# Side-chain changes in a minibinder against a Halapricum desulfuricans transcriptional regulator

The target is a helix-turn-helix transcriptional regulator from Halapricum desulfuricans, and the sequence used may cover only part of the protein. Its site consists of an exposed strand with helices and loops on either side. The binder has 64 residues.

Target sequence: MSETRPEPAPDRDGQGVDRRPLRIDLEIDVGDACPIVEADGPVLEADLHHMDGVCRSDVVTGGEDVSIEQFEQPMGARCLADVFFEHGCVPHVTGTTDDSLLVTIHPPDRSKIPEIVSCVDELGFPARIDRIVSLDDALFGTDPVLCEFGLLTDKQQEALVLAVRHGYYSQPRETTLAELASELGVGKSAVSHRLQAAESKIIRNHVSKSESEER

Starting binder: MKRIEFETEFDKDQKPPIYMLLSLYDKFPEIFDDKRIRLKRMLALRNRKTGKYLVTVFYIEKPQ

Predicted complex (target, then binder):
Amino acid sequence: MSETRPEPAPDRDGQGVDRRPLRIDLEIDVGDACPIVEADGPVLEADLHHMDGVCRSDVVTGGEDVSIEQFEQPMGARCLADVFFEHGCVPHVTGTTDDSLLVTIHPPDRSKIPEIVSCVDELGFPARIDRIVSLDDALFGTDPVLCEFGLLTDKQQEALVLAVRHGYYSQPRETTLAELASELGVGKSAVSHRLQAAESKIIRNHVSKSESEER
Amino acid sequence: MKRIEFETEFDKDQKPPIYMLLSLYDKFPEIFDDKRIRLKRMLALRNRKTGKYLVTVFYIEKPQ
Repeated sequence: MSETRPEPAPDRDGQGVDRRPLRIDLEIDVGDACPIVEADGPVLEADLHHMDGVCRSDVVTGGEDVSIEQFEQPMGARCLADVFFEHGCVPHVTGTTDDSLLVTIHPPDRSKIPEIVSCVDELGFPARIDRIVSLDDALFGTDPVLCEFGLLTDKQQEALVLAVRHGYYSQPRETTLAELASELGVGKSAVSHRLQAAESKIIRNHVSKSESEER
Repeated sequence: MKRIEFETEFDKDQKPPIYMLLSLYDKFPEIFDDKRIRLKRMLALRNRKTGKYLVTVFYIEKPQ
């Protein structure tokens, strides 16, 4: 008996069912380019569509009374909704902040996440990943590791890169602040301040996402 | 904006930002050591089947 035949999975209703184990929560800075951020009242959800150069959305706003508003805005040949649809995602706007949309997507696989972020950035809308949830890993959820090095000055990034290369963060430490300062041509206190600032910016950006996993 | 991708193993004894920079240096020293390069963002996503992380690095080339 050299052959094992797997049992067929139970049949599913509807052809083309695509299981999506990932949920990605994005914050997309649209500025004043999207009328949804200017809706009267808190936005509870919105659906985005792009047809024939027009971005159309049905926006649900809340408070004591729920209302539905429709927005249309002429867009160029490509808009935010198109980026998501081109990557096999249906975007769900779940709210807004001052100038940003809060969007949830369920991409087909992990490799689409960097592609989507890149394409949204190319439209001129900086995107930030707030959370990634893998439903395959429901018993053991792990947030993504996201580091925003763009917050660092050039001098802070230079110091951090040099420190990493020379083993400043190794255990045991393989260099000293004095050695790093000598190589950078600056004082030891300047290197210390640059590294402390870089660490604060990077660590804060990394750590803040995990507190929603209380149970 | 430019990007590169690579896989790496996660070291539980390292802070994730530091580990990602160390992994970038190991995999792409020419990017890491290039002073014209400005790092913008790093994103690491776990592959639970292999235990490895898919790391995406976003960067730009500074003018001049």

All structures are predicted, and every effect reported here comes from a computed assessment of the interface, not from measurement.

In the starting model, the binder's second strand pairs with the target backbone between V145 and G150. Binder helices cover a hydrophobic patch around target F149 and V164, while the outer strands lie near target P114. Each variant is compared with the parent, the best design at that point, and its changes carry forward only where stated.

## The sheet face and binder helices

The first variant combines E to L at position 5 with F to Y at position 58, and predicted affinity is about unchanged. Binder F58 rests against target P114, which E5 only grazes. Neither replacement keeps a steady contact and the binder shifts, suggesting that these contacts contribute little.

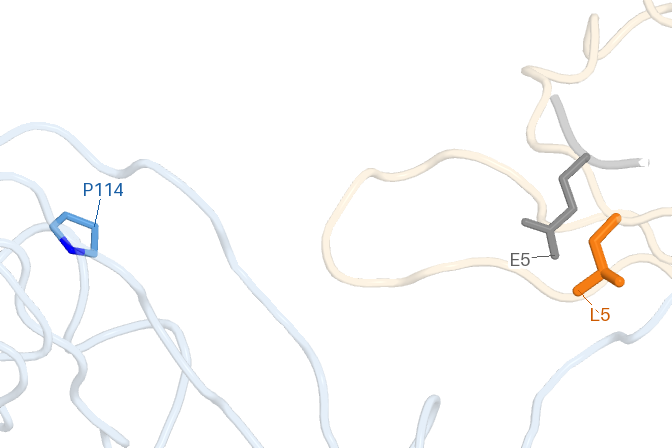
E to L at position 5 beside target P114, with the old side chain gray, the new one orange and target residues blue. In every panel, a dashed line is a polar contact in that particular model; the description keeps to bonds found in a majority of the models.

With P to D at position 17 and K to L at position 62, the modelled interface deteriorates sharply. Binder P17, in the first helix, lies against target C147 and I202, whereas aspartate makes no lasting contact and the pose moves. Position 62 has no steady contact in either form, so the lost proline packing is the likelier cause.

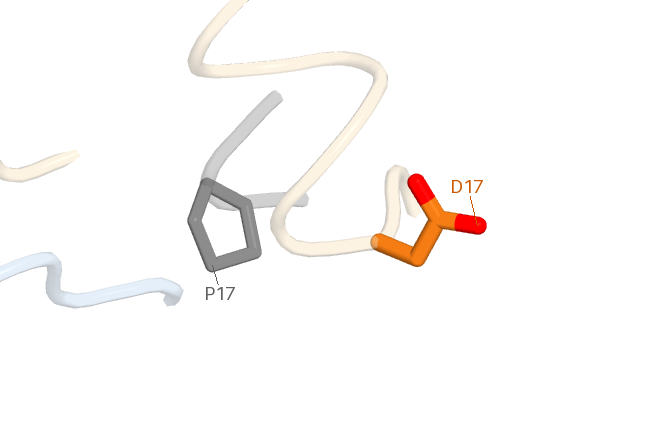
P to D at position 17, with the old binder overlaid on the new pose and no target residue near enough to draw.

Changing L to M at position 22, F to M at position 32 and R to F at position 46 gives higher predicted affinity. Binder M22 reaches target Y169, where leucine only brushed V164. In the second helix, M32 keeps the packing against target V161 and V164 and adds a backbone hydrogen bond to R165. On the pairing strand, F46 meets target T142, while the backbone bond to R110 is lost. Flexible methionines may suit this uneven nonpolar surface, but the credit cannot be divided. This variant becomes the parent.

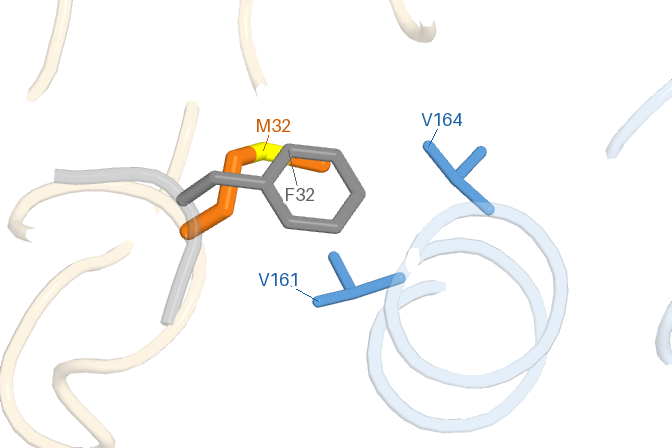
F to M at position 32 with target V161 and V164, the old binder overlaid on the new pose.

## The pairing strand and its neighbours

Predicted affinity is lower after R to Y at position 41 and M to W at position 42. Binder Y41 trades arginine's contact with target L146 for P114, I129 and E148, while W42 keeps methionine's contacts with C147 and F149. The pose shifts and the helices lose some packing, perhaps to accommodate the bulky rings.

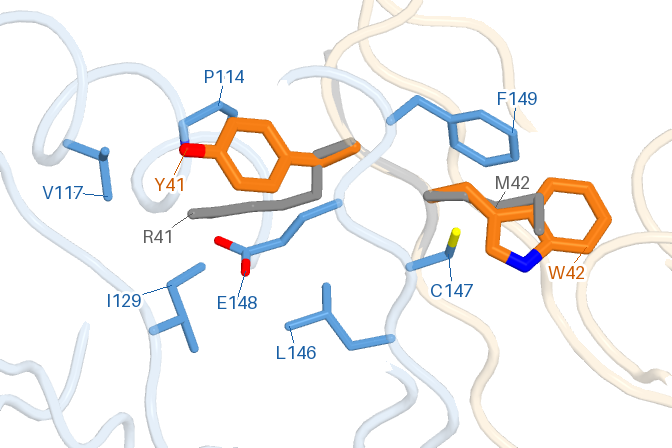
R to Y at position 41 and M to W at position 42 near target P114, I129, C147, E148 and F149, with the old binder overlaid.

K to M at position 15, M to L at position 22 and F to W at position 46 leave the modelled interface much as it was. Binder loop residue 15 leaves target I203, and L22 contacts V164 instead of Y169. W46 still meets target T142, so the larger ring offers no evident advantage.

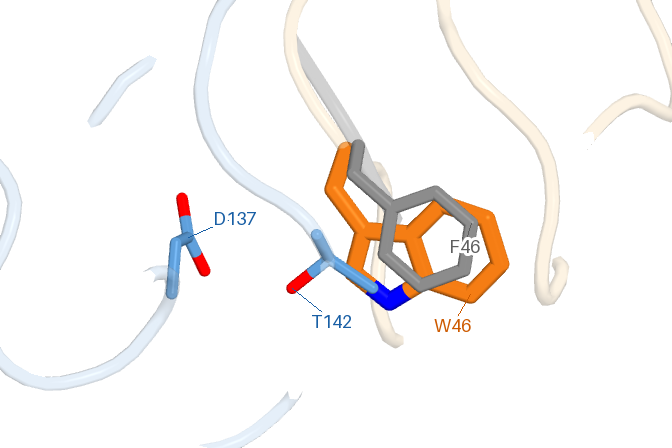
F to W at position 46 near target D137 and T142, with the old binder overlaid.

Predicted affinity also holds steady with P to E at position 17, M to V at position 42 and A to S at position 44. Binder E17 retains most of proline's packing, so an acidic residue can be accommodated here. V42 still touches target F149, and both V42 and S44 preserve the strand pairing.

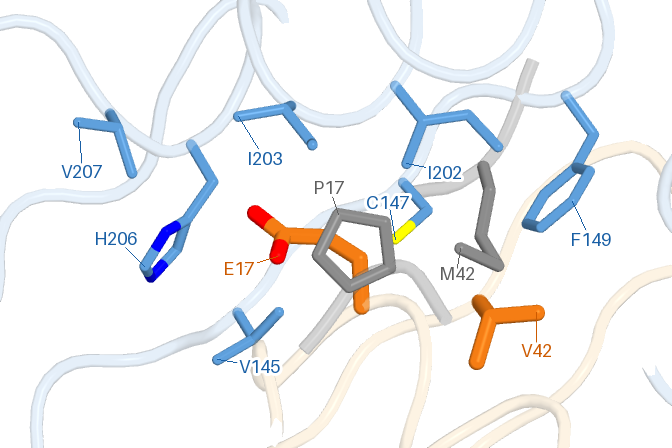
P to E at position 17 and M to V at position 42 near target V145, C147, F149 and I203.

A variant with E to R at position 5, P to A at position 17 and R to F at position 48 has similar predicted affinity to the parent. Binder position 5 stays clear of the target, and A17 keeps target C147 and I202 but loses V145 and I203. In a shifted pose, binder loop residue F48 engages target L139, F140 and G141, possibly offsetting that loss.

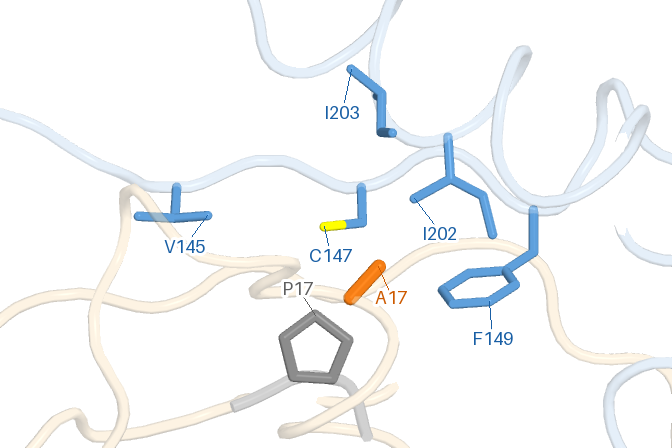
P to A at position 17 near target V145, C147, I202 and I203.

L to G at position 39 together with A to R at position 44 makes predicted affinity much lower. The binder can no longer be placed reliably. In the parent, L39 contacts target F149 and Q157, and A44 pairs with and packs against V145. Glycine removes a hydrophobic side chain and may loosen the strand, while arginine may crowd the pairing; either could be responsible.

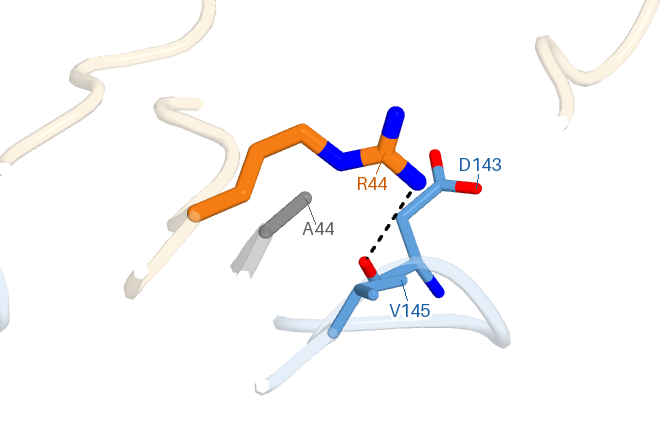
A to R at position 44 near target D143 and V145.

The modelled interface deteriorates greatly with F to I at position 10, I to A at position 18 and A to Y at position 44. Binder position 10 has no steady contact before or after, and A18 still touches target Y169. Y44 keeps the backbone bond to target V145 but not alanine's packing, and binder P17 loses V145 and C147. A large residue at 44 may hold the helix away, although this change is not isolated.

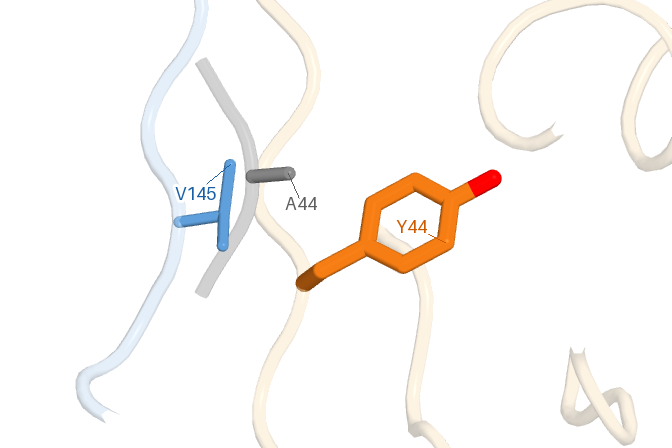
A to Y at position 44 beside target V145.

L to F at position 39 and R to E at position 41 have little net effect on predicted affinity. Binder F39 keeps leucine's contacts and adds target V161 as the pose shifts. E41 leaves target L146 and sits near the like-charged E148. Added packing may balance that repulsion.

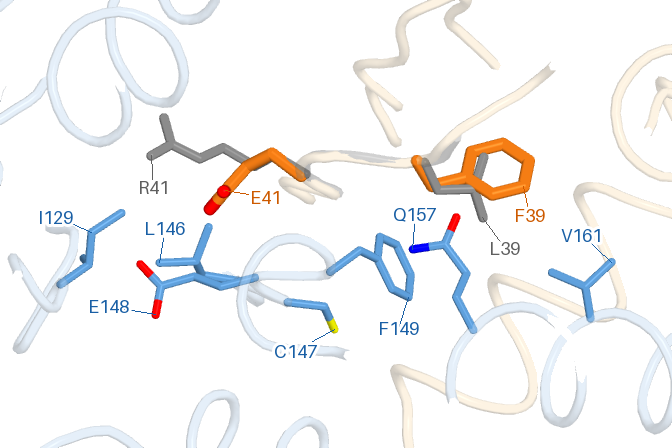
L to F at position 39 and R to E at position 41 near target E148, F149, Q157 and V161, with the old binder overlaid.

The combination of P to M at position 17, R to L at position 38 and R to N at position 41 lowers predicted affinity. Leucine cannot reproduce binder R38's salt bridge to target D154 or its hydrogen bonds to the F149 and L152 backbone. In the shifted pose, M17 loses target V145, I202 and I203, and N41 touches P114 instead of L146. Any of these losses could contribute.

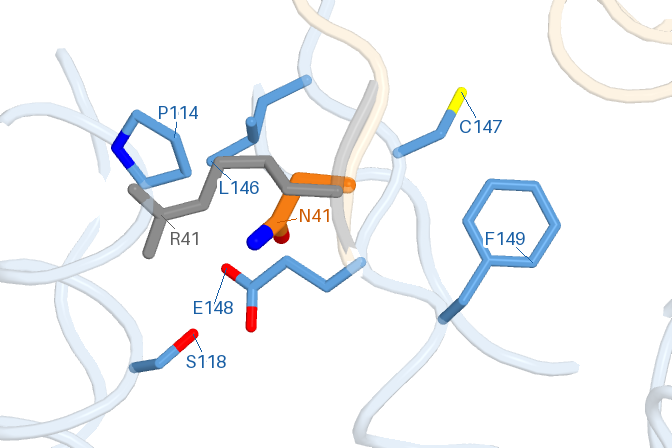
R to N at position 41 near target P114, L146 and E148, with the old binder overlaid.

With P to L at position 17 and F to R at position 46, the modelled interface deteriorates. Binder R46 only skims target L139, F140 and T142, whereas phenylalanine packs against T142. L17 keeps the same target partners as the tolerated alanine, which points tentatively to the missing ring at 46.

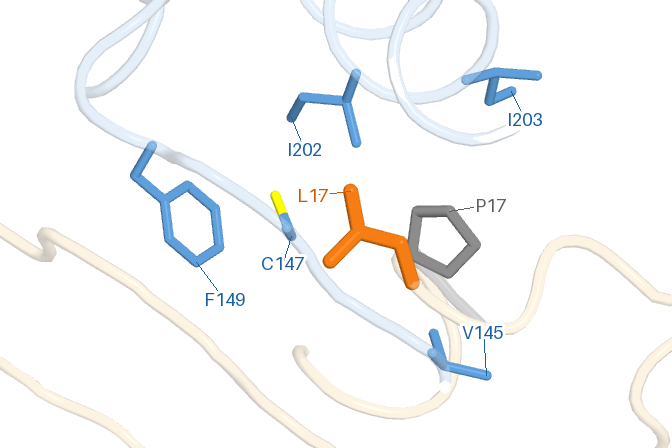
P to L at position 17 near target V145, C147, I202 and I203.

M to P at position 1, L to Y at position 45 and K to R at position 62 leave predicted affinity essentially level. Binder P1 gains target D121, Y45 extends from P144 to R110 and I113, and R62 forms a salt bridge with D154. Binder F46 loses target T142, however, which may cancel these gains.

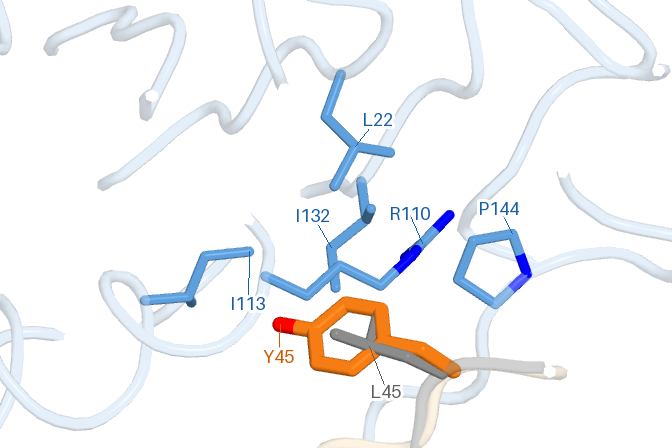
L to Y at position 45 near target R110, I113 and P144, with the old binder overlaid.

## The hydrophobic patch and its margins

The modelled interface improves with Y to N at position 25 and L to I at position 39. Binder N25, in the first helix, contacts target R165 as tyrosine did. I39 keeps target F149 and the backbone bond to Q157, though it no longer packs against Q157. Binder M20 gains target C147 and M22 gains V164, while some other contacts lapse. Isoleucine's preference for strands may help, but the contacts give no clear explanation. This variant is the new parent.

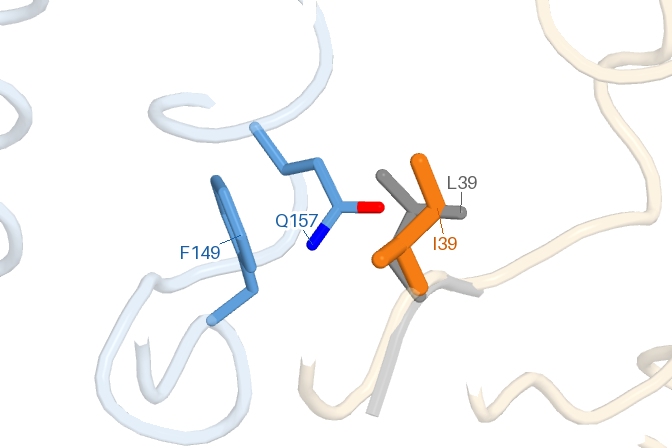
L to I at position 39 with target F149 and Q157, the old binder overlaid on the new pose.

Predicted affinity is lower with L to N at position 21 and D to N at position 33. Binder L21 sits against target F149, L160 and V164, of which the polar asparagine keeps only V164. At binder position 33, the salt bridge to target R165 becomes a neutral hydrogen bond. Both changes plausibly cost something.

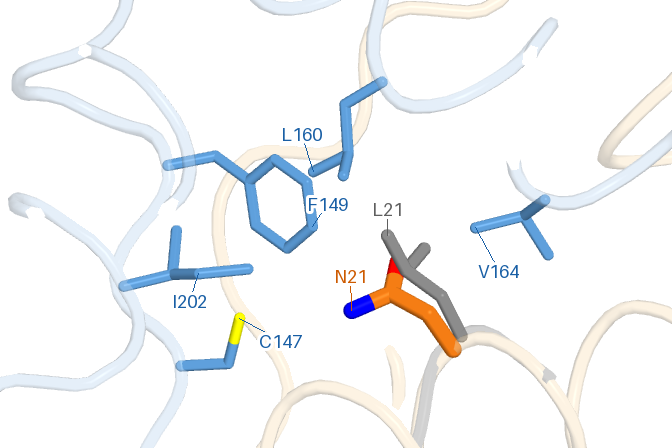
L to N at position 21 near target F149, L160 and V164.

M to L at position 22, R to Q at position 41 and M to R at position 42 cause a large deterioration in the modelled interface. Binder L22 loses target Y169 and only grazes V164. Q41 replaces this parent's salt bridge to target E148 with a hydrogen bond and gives up V117 and L146. R42 stays paired with target C147 but loses F149. Since variants with L22 or E41 are tolerated in the earlier parent, a charge beside the hydrophobic patch at 42 is the leading suspect.

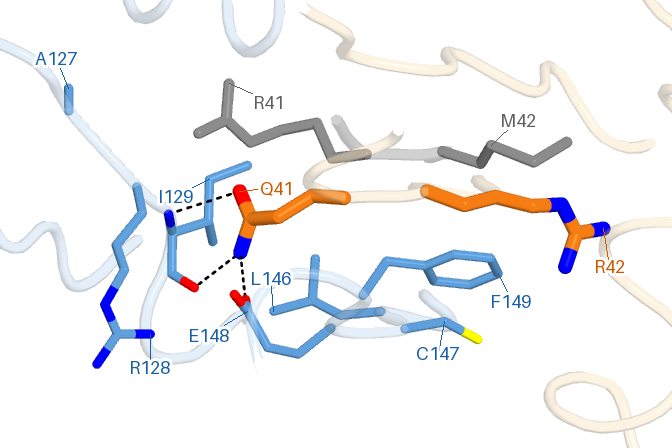
R to Q at position 41 and M to R at position 42 near target A127, I129, C147, E148 and F149.

Pairing M to L at position 22 with F to W at position 58 gives lower predicted affinity. Binder W58 keeps target P114 and replaces packing against S118 with a hydrogen bond. L22 falls short of methionine's contacts with target V164 and Y169, and binder Q14 loses its bond to the Y169 backbone. Methionine's reach may matter more in this parent, though a cost from tryptophan cannot be excluded.

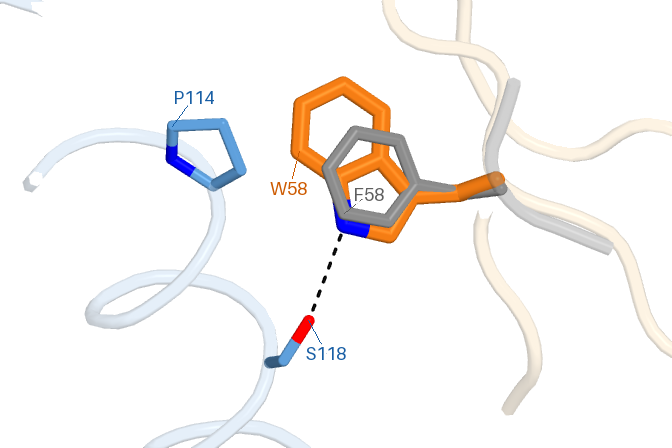
F to W at position 58 beside target P114 and S118.

## The resulting interface

The best design carries L to M at position 22, Y to N at position 25, F to M at position 32, L to I at position 39 and R to F at position 46. Its predicted affinity is much higher than that of the starting binder, and its interface is modelled with confidence.

Final binder: MKRIEFETEFDKDQKPPIYMLMSLNDKFPEIMDDKRIRIKRMLALFNRKTGKYLVTVFYIEKPQ

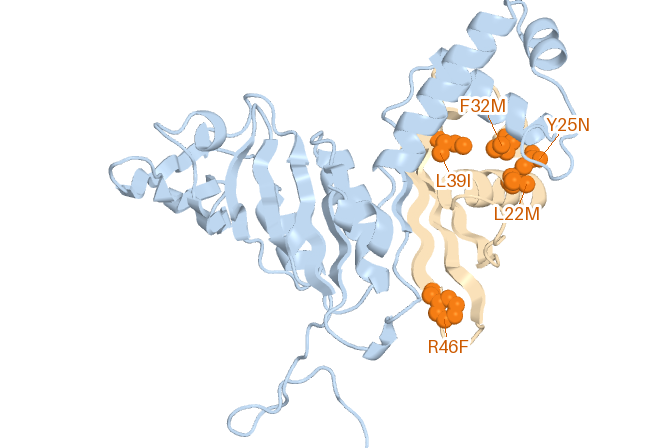
The final complex, with the target pale blue, the binder pale orange and side chains that differ from the start shown as orange spheres.

Because every variant combines changes, preferences at single positions remain inferences. The predictions favor a binder strand paired with target V145 to G150, with isoleucine or another substantial hydrophobic residue at 39, a medium-sized nonpolar residue at 42, a small one at 44 and an aromatic ring at 46. They also favor leucine at 21 and methionines at 22 and 32 over the patch formed by target F149, L160, V161, V164 and Y169. Proline at 17 suits target C147 and I202, although alanine and glutamate are tolerated, and asparagine suffices at 25.

At the margins, the favored design matches binder D33 to target R165, R38 to D154 and, less critically, R41 to E148. The models argue against aspartate at 17, a polar residue at 21, glycine at 39, arginine or tryptophan at 42, and bulk at 44. Extra contacts at the binder's ends and loops bring no predicted gain in the variants where they appear with offsetting losses, so the central strand and hydrophobic patch deserve attention first.